The target is a BrnT family toxin from the Microgenomates group.

Target sequence: MVDDIVVDVLIVESDRPEHIAKHKITIDEVIQVIENDYVYIEGRGKRWLLIGKTKKGRFLTVIIGERREKNTYGLITSRPARRDERAFYKEFTIKVGGEENDQDKKN

Starting minibinder: QYERYRVRRRERARGAAENLREAKSPARAERIFAIAAAVLAGFEKELEEEGEEEGEEELERFHELMMRILAARLQ

Predicted starting complex, target first:
Amino acid sequence: MVDDIVVDVLIVESDRPEHIAKHKITIDEVIQVIENDYVYIEGRGKRWLLIGKTKKGRFLTVIIGERREKNTYGLITSRPARRDERAFYKEFTIKVGGEENDQDKKN
Amino acid sequence: QYERYRVRRRERARGAAENLREAKSPARAERIFAIAAAVLAGFEKELEEEGEEEGEEELERFHELMMRILAARLQ
Repeated sequence: MVDDIVVDVLIVESDRPEHIAKHKITIDEVIQVIENDYVYIEGRGKRWLLIGKTKKGRFLTVIIGERREKNTYGLITSRPARRDERAFYKEFTIKVGGEENDQDKKN
Repeated sequence: QYERYRVRRRERARGAAENLREAKSPARAERIFAIAAAVLAGFEKELEEEGEEEGEEELERFHELMMRILAARLQ
């Protein structure tokens, strides 16, 4: 509920790379998102929705599920972020000082 | 039949609750709440299509938490 998420290990089952490849997303891109600034929300069943950017600036949504090992999550899926998910990222990224200066000009 | 990827933790992740607590104005707090609720509703619907049936409960829990945080900030 109010817990911060800490992802130290991502478990990728053997069928997941091909599953996300239908959106032209690689595991490397998923890792890029998790290793950078991202925003998150917890859903049911200990599943988490993460939104962030790849190194090239592509917005991805990554859905992961908790595993029994501490700070370990399994990849469920990843897809391009939707418009409302990109808005979520924009409102929730850290270092909001700059947003106070120019937020009204940007969506 | 799985791969393990070690993830380097270089940046801090941000959740809806933390951002709501840090909002400097009521207008921003309301915008944060509205956007987070919409995203969660979509996420819970996506999970429901995967055969999960608990989406309404999780959305209600999220709304309850966010309303408590918002009320504390607007006293």

All structures and outcomes here are computed rather than measured, with each variant ranked by how a structure prediction model scores its interface.

## Step 1: R28Q

Binder R28, in helix 2, forms a salt bridge with target E91 and hydrogen bonds to its backbone. R28Q ranks better and becomes the parent sequence. The glutamine only grazes target E91, but binder N19 picks up a hydrogen bond to that residue's backbone, and binder I35 now packs against target A87. A shorter polar side chain may let its neighbors settle against this target helix.

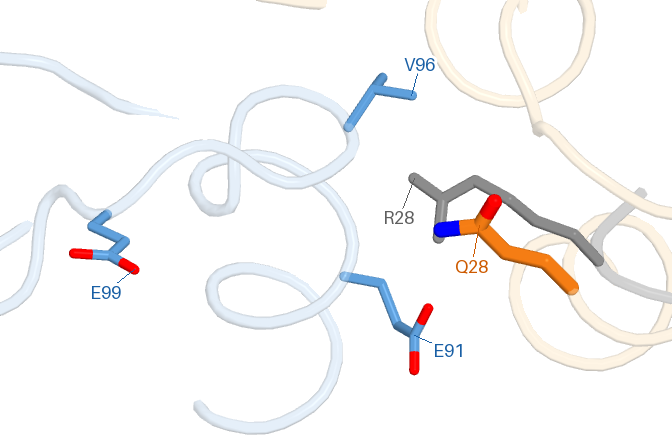
R28Q near target E91, V96 and E99, with the old side chain in gray, the new one in orange and target residues in blue. The close-ups each come from a single predicted structure, whose polar contacts are dashed; some don't hold up in repeat predictions, and the text doesn't count them.

## Step 2: E3V and I32Q

Binder E3, in strand 1, pairs through its backbone with target V12, while I32 in binder helix 2 rests against target F92. The double mutant is inferior by the score and is dropped. Valine keeps the backbone bond, and the glutamine touches target E91 and F92, but both contacts gained in step 1 disappear. A polar amide may suit the aromatic ring less well than isoleucine does, though the two mutations are not separated.

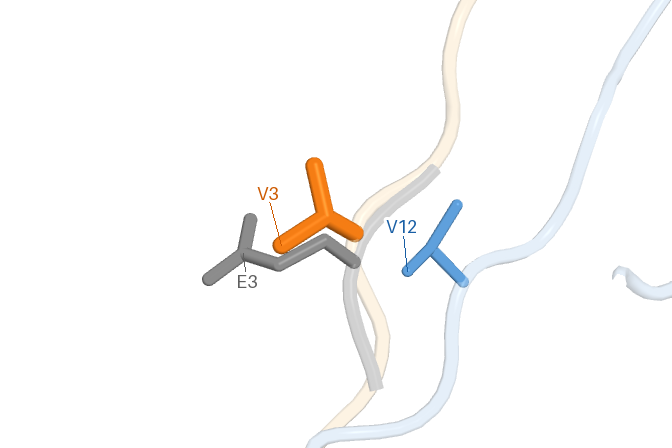
E3V beside target V12.

## Step 3: E18K

In binder helix 1, E18 sits close to another negative charge, target D4. Reversing the charge with E18K ranks worse, so the parent sequence stands. The lysine does form a salt bridge with target D4, but binder N19 loses its hydrogen bond to target E91. An ion pair so near the target's N terminus may be worth little.

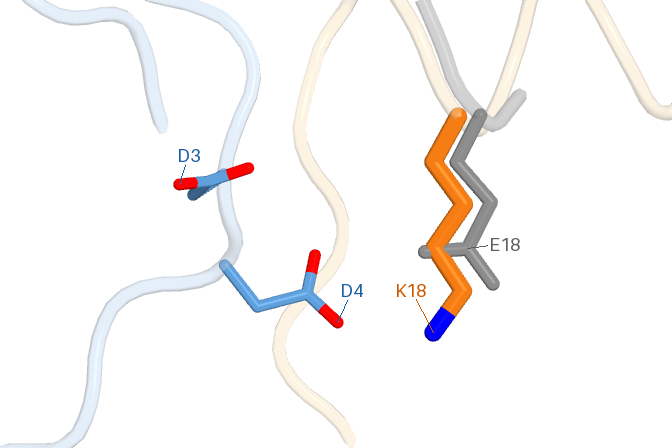
E18K with target D3 and D4.

## Step 4: L47E

Binder L47, in helix 2, lies against target G43, R44 and R47, and its backbone hydrogen bonds to that same R44. L47E ranks far worse and is discarded. The model cannot place this variant reliably, so there are no new contacts to read. Despite the nearby positive charges, the site probably needs a nonpolar group against the glycine and the arginines' aliphatic stems.

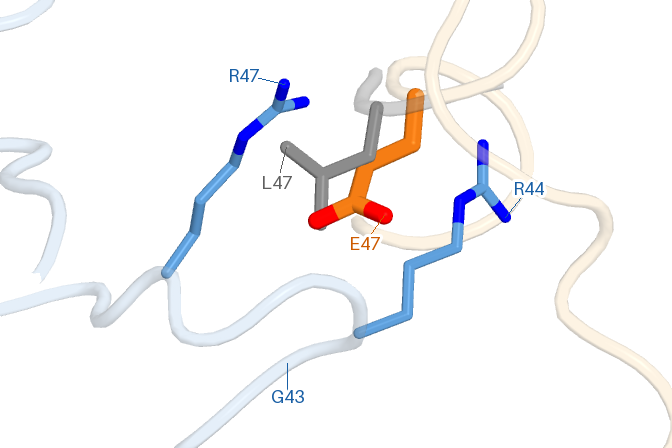
L47E laid onto the parent sequence's pose, with target G43, R44 and R47.

## Step 5: Y5M

Y5 in binder strand 1 makes a backbone hydrogen bond with target L10 and packs against target V12, I27 and I31. By the score Y5M is inferior, and tyrosine stays. Methionine keeps the same partners, while the following binder loop shifts its contacts from target N36 and D37 toward E35. A flexible chain may cover this hydrophobic patch less well than a broad, rigid ring.

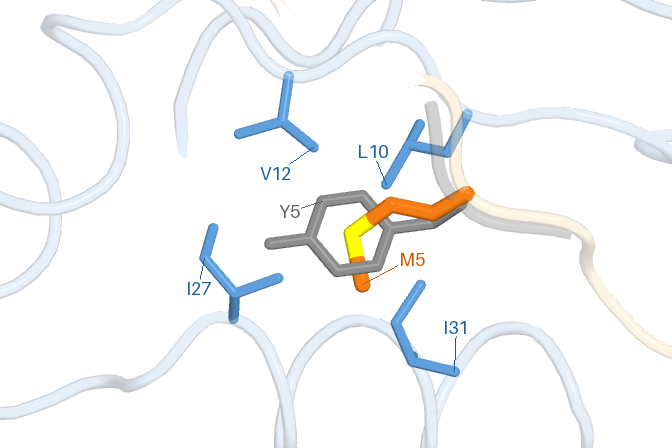
Y5M among target L10, V12, I27 and I31.

## Step 6: E18H

This mutation replaces binder E18, the acid near target D4, with a mostly neutral ring. It ranks worse and is not kept. Histidine finds no lasting partner, and the bond from binder N19 to target E91 is lost again. Both replacements remove an apparent repulsion without benefit, so the glutamate may matter within the binder, perhaps by supporting helix 1.

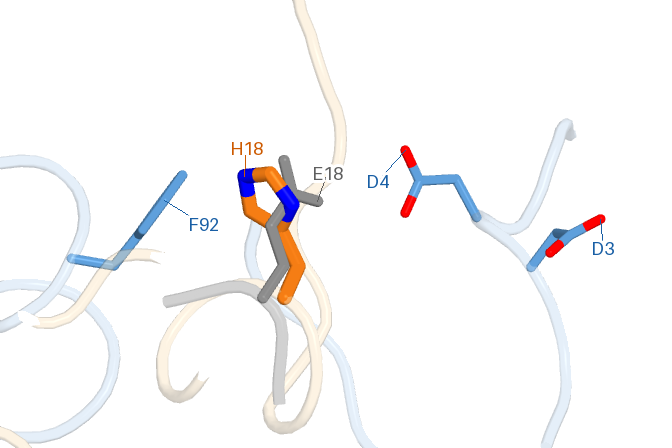
E18H with target D3, D4 and F92.

## Step 7: E44L

Binder E44, in helix 2, touches target G43 and R44, holding the arginine through hydrogen bonds and a salt bridge. E44L is superior by the score and joins the parent sequence. Leucine contacts only target G43, while target R44 forms new salt bridges with binder E53 and E58. The likely gain is a nonpolar cover for the glycine, with other acids taking over the charge pairing.

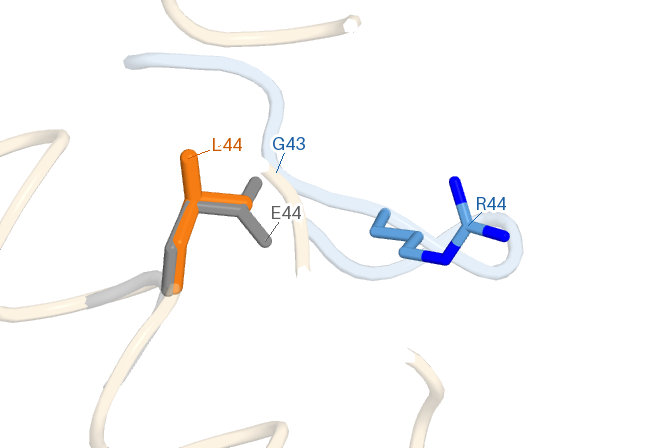
E44L next to target G43 and R44.

## Step 8: N19V

In the current parent sequence, N19 of binder helix 1 simply leans on target F92. With N19V the design ranks better, and the mutation is carried forward. Valine reaches target F88, E91 and F92, and binder A16 gains packing against target I41. A small hydrophobic side chain plausibly suits the two phenylalanines better than an amide, which is costly to remove from water.

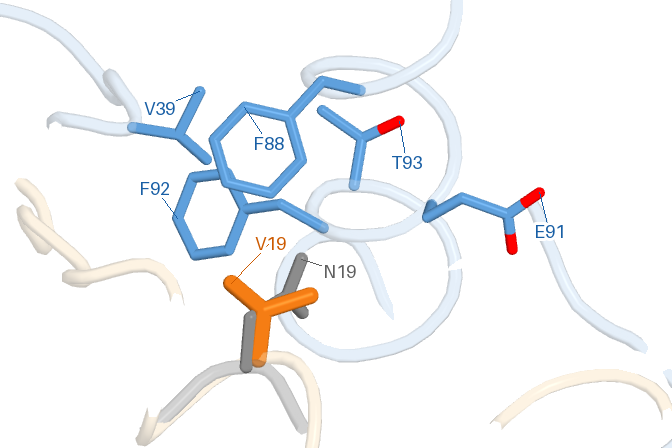
N19V with target V39, F88, E91 and F92.

## Step 9: E3I and E11G

Binder E3 pairs with the backbone of target V12, and binder E11, in the loop after strand 1, has no steady contact at this point. Together, E3I and E11G rank better, and both enter the parent sequence. Isoleucine keeps the strand pairing, while binder R10 and G11 both gain backbone hydrogen bonds with target E35. Farther away, binder E50 forms a salt bridge with target R47. Glycine's flexibility may let the loop fit more closely, but this step alone cannot assign the credit.

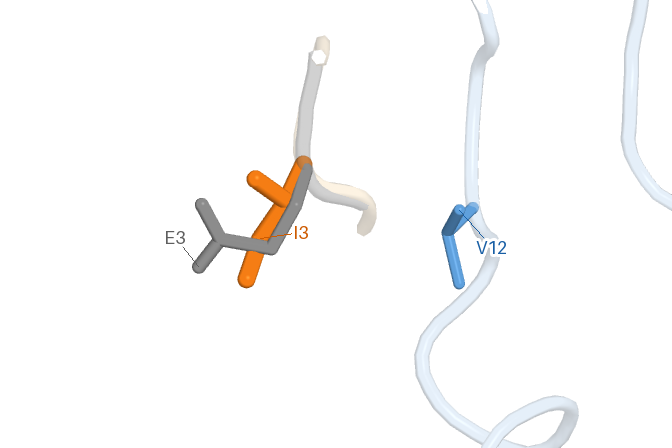
E3I beside target V12.

## Step 10: I35V and E52P

I35 in binder helix 2 contacts target A87 and F88, and binder E52, in the next loop, has a salt bridge with target R47. The pair ranks worse, so neither is kept. Valine touches the same two residues with one carbon fewer, and proline makes no consistent contact. Thinner packing, the missing salt bridge or a stiffer loop could each be responsible.

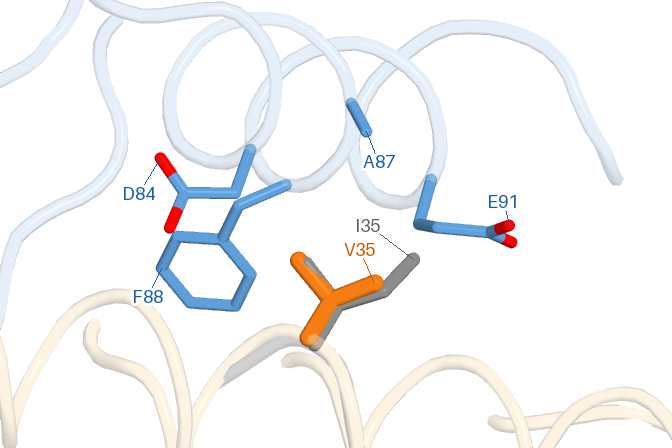
I35V with target D84, A87, F88 and E91.

## Step 11: A16P

Binder A16, in helix 1, shares a backbone hydrogen bond with target Y40 and nestles against target I41 and F88. A16P comes out inferior by the score, leaving alanine in place. Proline preserves the packing but loses the hydrogen bond. It has no backbone NH to donate, which is the likely cause.

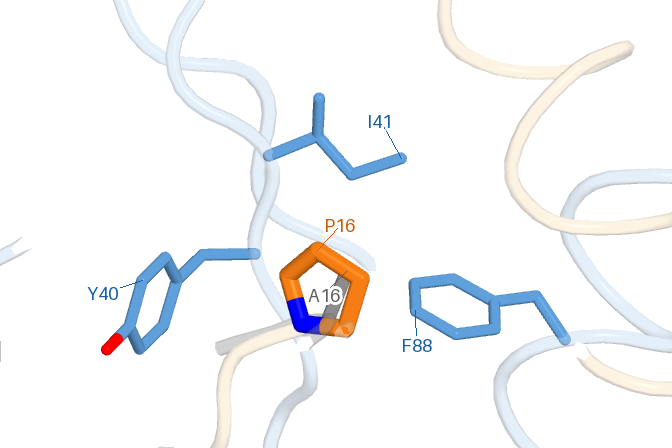
A16P with target Y40, I41 and F88.

## Step 12: Q28I

Binder Q28 has hydrogen bonded to target E91 since step 7. Q28I ranks far worse and is rejected. Isoleucine cannot make that side-chain bond and finds no stable contact in its place. The position seems to favor a polar group, and beta branching may also strain helix 2, though one lost contact hardly explains so large a drop.

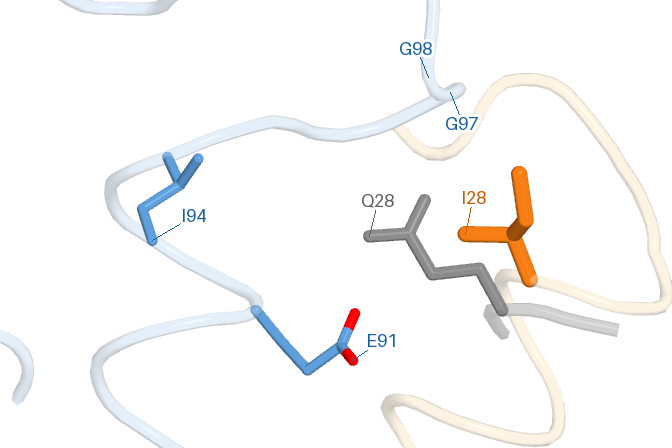
Q28I near target E91, I94, G97 and G98.

## Step 13: R14K

R14 in binder strand 2 makes backbone hydrogen bonds with target Y38 and Y40 and lies against target F92. R14K ranks about the same, and the parent sequence is unchanged. Lysine retains all of these contacts, suggesting that arginine's guanidinium group adds little here.

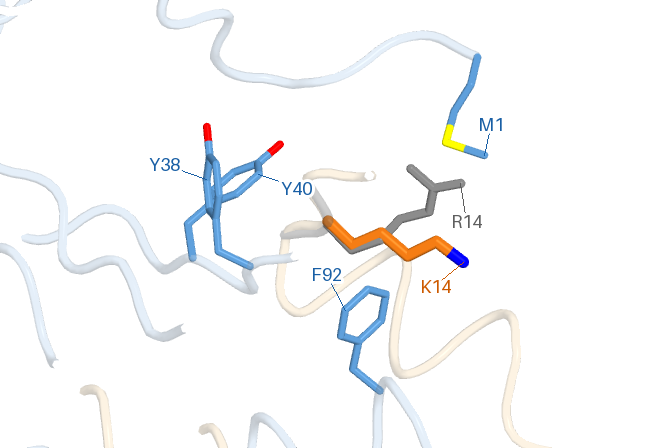
R14K with target M1, Y38, Y40 and F92.

## Step 14: R8K and Q28Y

Binder loop residue R8 bonds to target E35 through its backbone, and binder Q28 bonds to target E91. This combination is inferior by the score and is set aside. Lysine keeps its bond, whereas tyrosine bonds to the backbone of target E91, and binder V19 loses contact with target F88. The bulky ring may disturb the local fit, but a cost from R8K cannot be excluded.

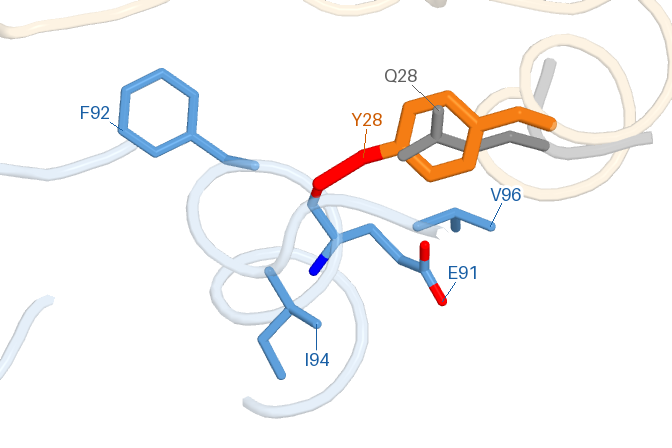
Q28Y with target E91, F92, I94 and V96.

## Step 15: E46K

Binder E46, in helix 2, forms salt bridges with both target R79 and R82. With E46K the design ranks far worse, so glutamate is retained. Lysine has no regular partner, and binder A16 also loses its packing against target I41. The mutation probably turns a double attraction into repulsion.

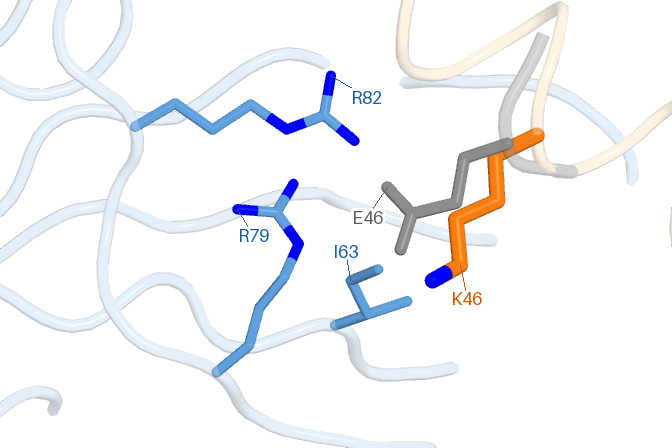
E46K with target I63, R79 and R82.

## Step 16: I3E and R14K

Binder I3 pairs with the backbone of target V12, while binder R14 pairs with target Y38 and Y40 and touches target F92. Combining I3E with R14K leaves the ranking essentially level, and the parent sequence stays. All these contacts persist. Since R14K alone is neutral, position 3 appears indifferent between glutamate and isoleucine, which points to E11G as the likelier source of the gain in step 9.

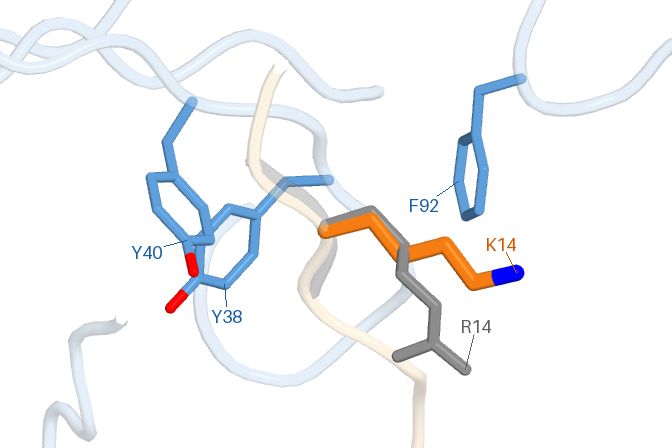
R14K with target Y38, Y40 and F92.

## Step 17: R31K

R31 in binder helix 2 both packs against target E91 and forms a salt bridge with it. R31K ranks worse and is not adopted. Lysine makes the same two interactions, although the distant bridge from binder E50 to target R47 disappears. The contacts do not clearly explain the result, but arginine's broad, flat tip may hold the carboxylate better.

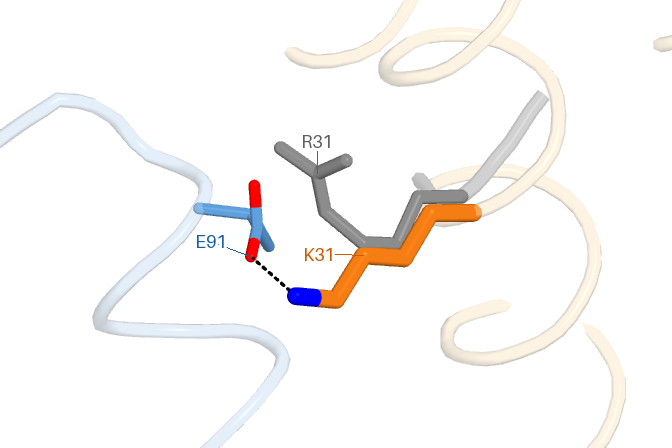
R31K beside target E91.

## Step 18: R14F

Here an aromatic ring replaces binder R14, which rests on target F92 while its backbone pairs with target Y38 and Y40. R14F is about equal by the score, and arginine stays. Phenylalanine keeps those contacts and adds target I94, while binder E50 loses its bridge to target R47. With three side chains ranking alike, this position probably contributes mainly through its backbone.

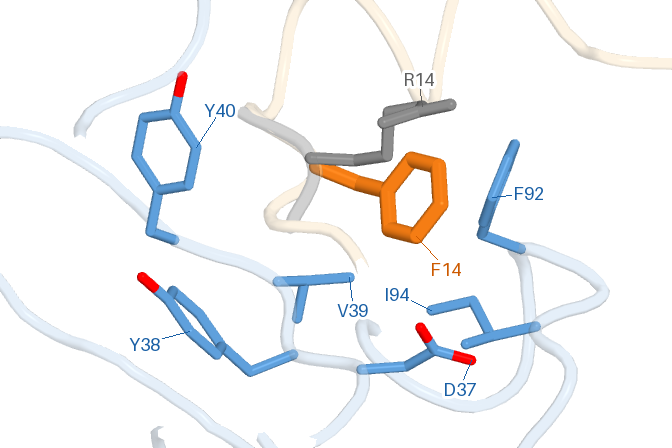
R14F with target Y38, Y40, F92 and I94.

## Step 19: I35H and V39M

These binder residues are one turn apart in helix 2, with I35 against target A87 and F88, and V39 against target I41, D84 and E85. The double mutant ranks worse and is dropped. Histidine keeps both partners, and methionine touches target I41, I51, E85 and F88. However, binder A16 loses target I41, and binder A36 loses target F88. Added bulk or polarity may upset a snug fit, though neither mutation is tested alone.

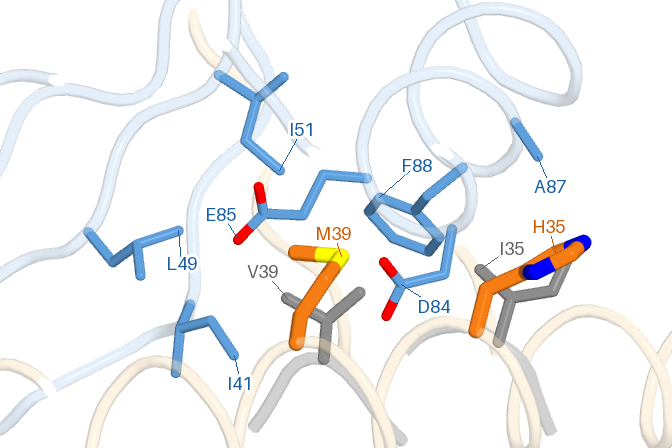
V39M and I35H with target I41, I51, D84, E85, A87 and F88.

## The final design and what the target wants

The best design comes from step 9. It carries E3I, E11G, N19V, R28Q and E44L, ranks far better than the start, and has a confidently predicted interface.

Final sequence: QYIRYRVRRRGRARGAAEVLREAKSPAQAERIFAIAAAVLAGFLKELEEEGEEEGEEELERFHELMMRILAARLQ

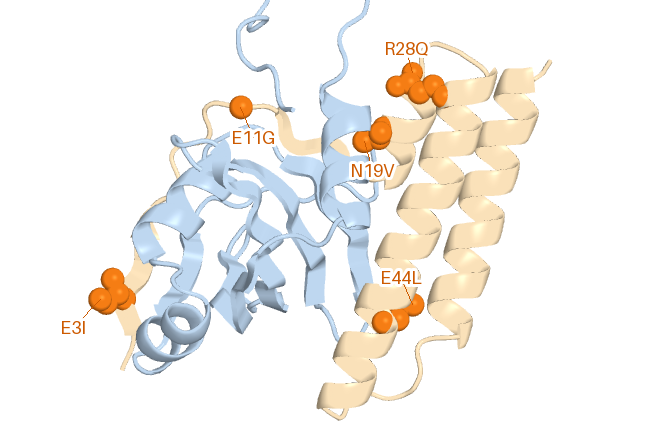
The final complex, with the target in pale blue, the binder in pale orange and side chains that differ from the start as orange spheres.

The predictions favor a binder whose backbone pairs with two target strands, at L10 and V12 and at Y38 and Y40. Binder positions 3 and 14 tolerate quite different side chains, while position 5 prefers tyrosine to methionine and position 16 prefers alanine, with its free NH, to proline. Glycine at binder position 11 probably helps the connecting loop meet target E35.

On the binder's helices, the model favors compact hydrophobic residues at 19, 35 and 39, around target I41, F88 and F92, although the evidence for 35 and 39 comes from paired mutations. It also favors leucines at binder positions 44 and 47, over target G43 and R44. Binder F43 packs extensively nearby but is never varied. The preferred polar residues on the binder are glutamate at 46, facing target R79 and R82, and glutamine at 28 and arginine at 31, facing target E91.

The changes most worth avoiding, by predicted cost, are an acid at binder position 47, a positive charge at 46 and isoleucine at 28. Charge matching alone is a poor guide to predicted binding here, since R28Q and E44L each give up a salt bridge and rank better, while E18K creates one and ranks worse.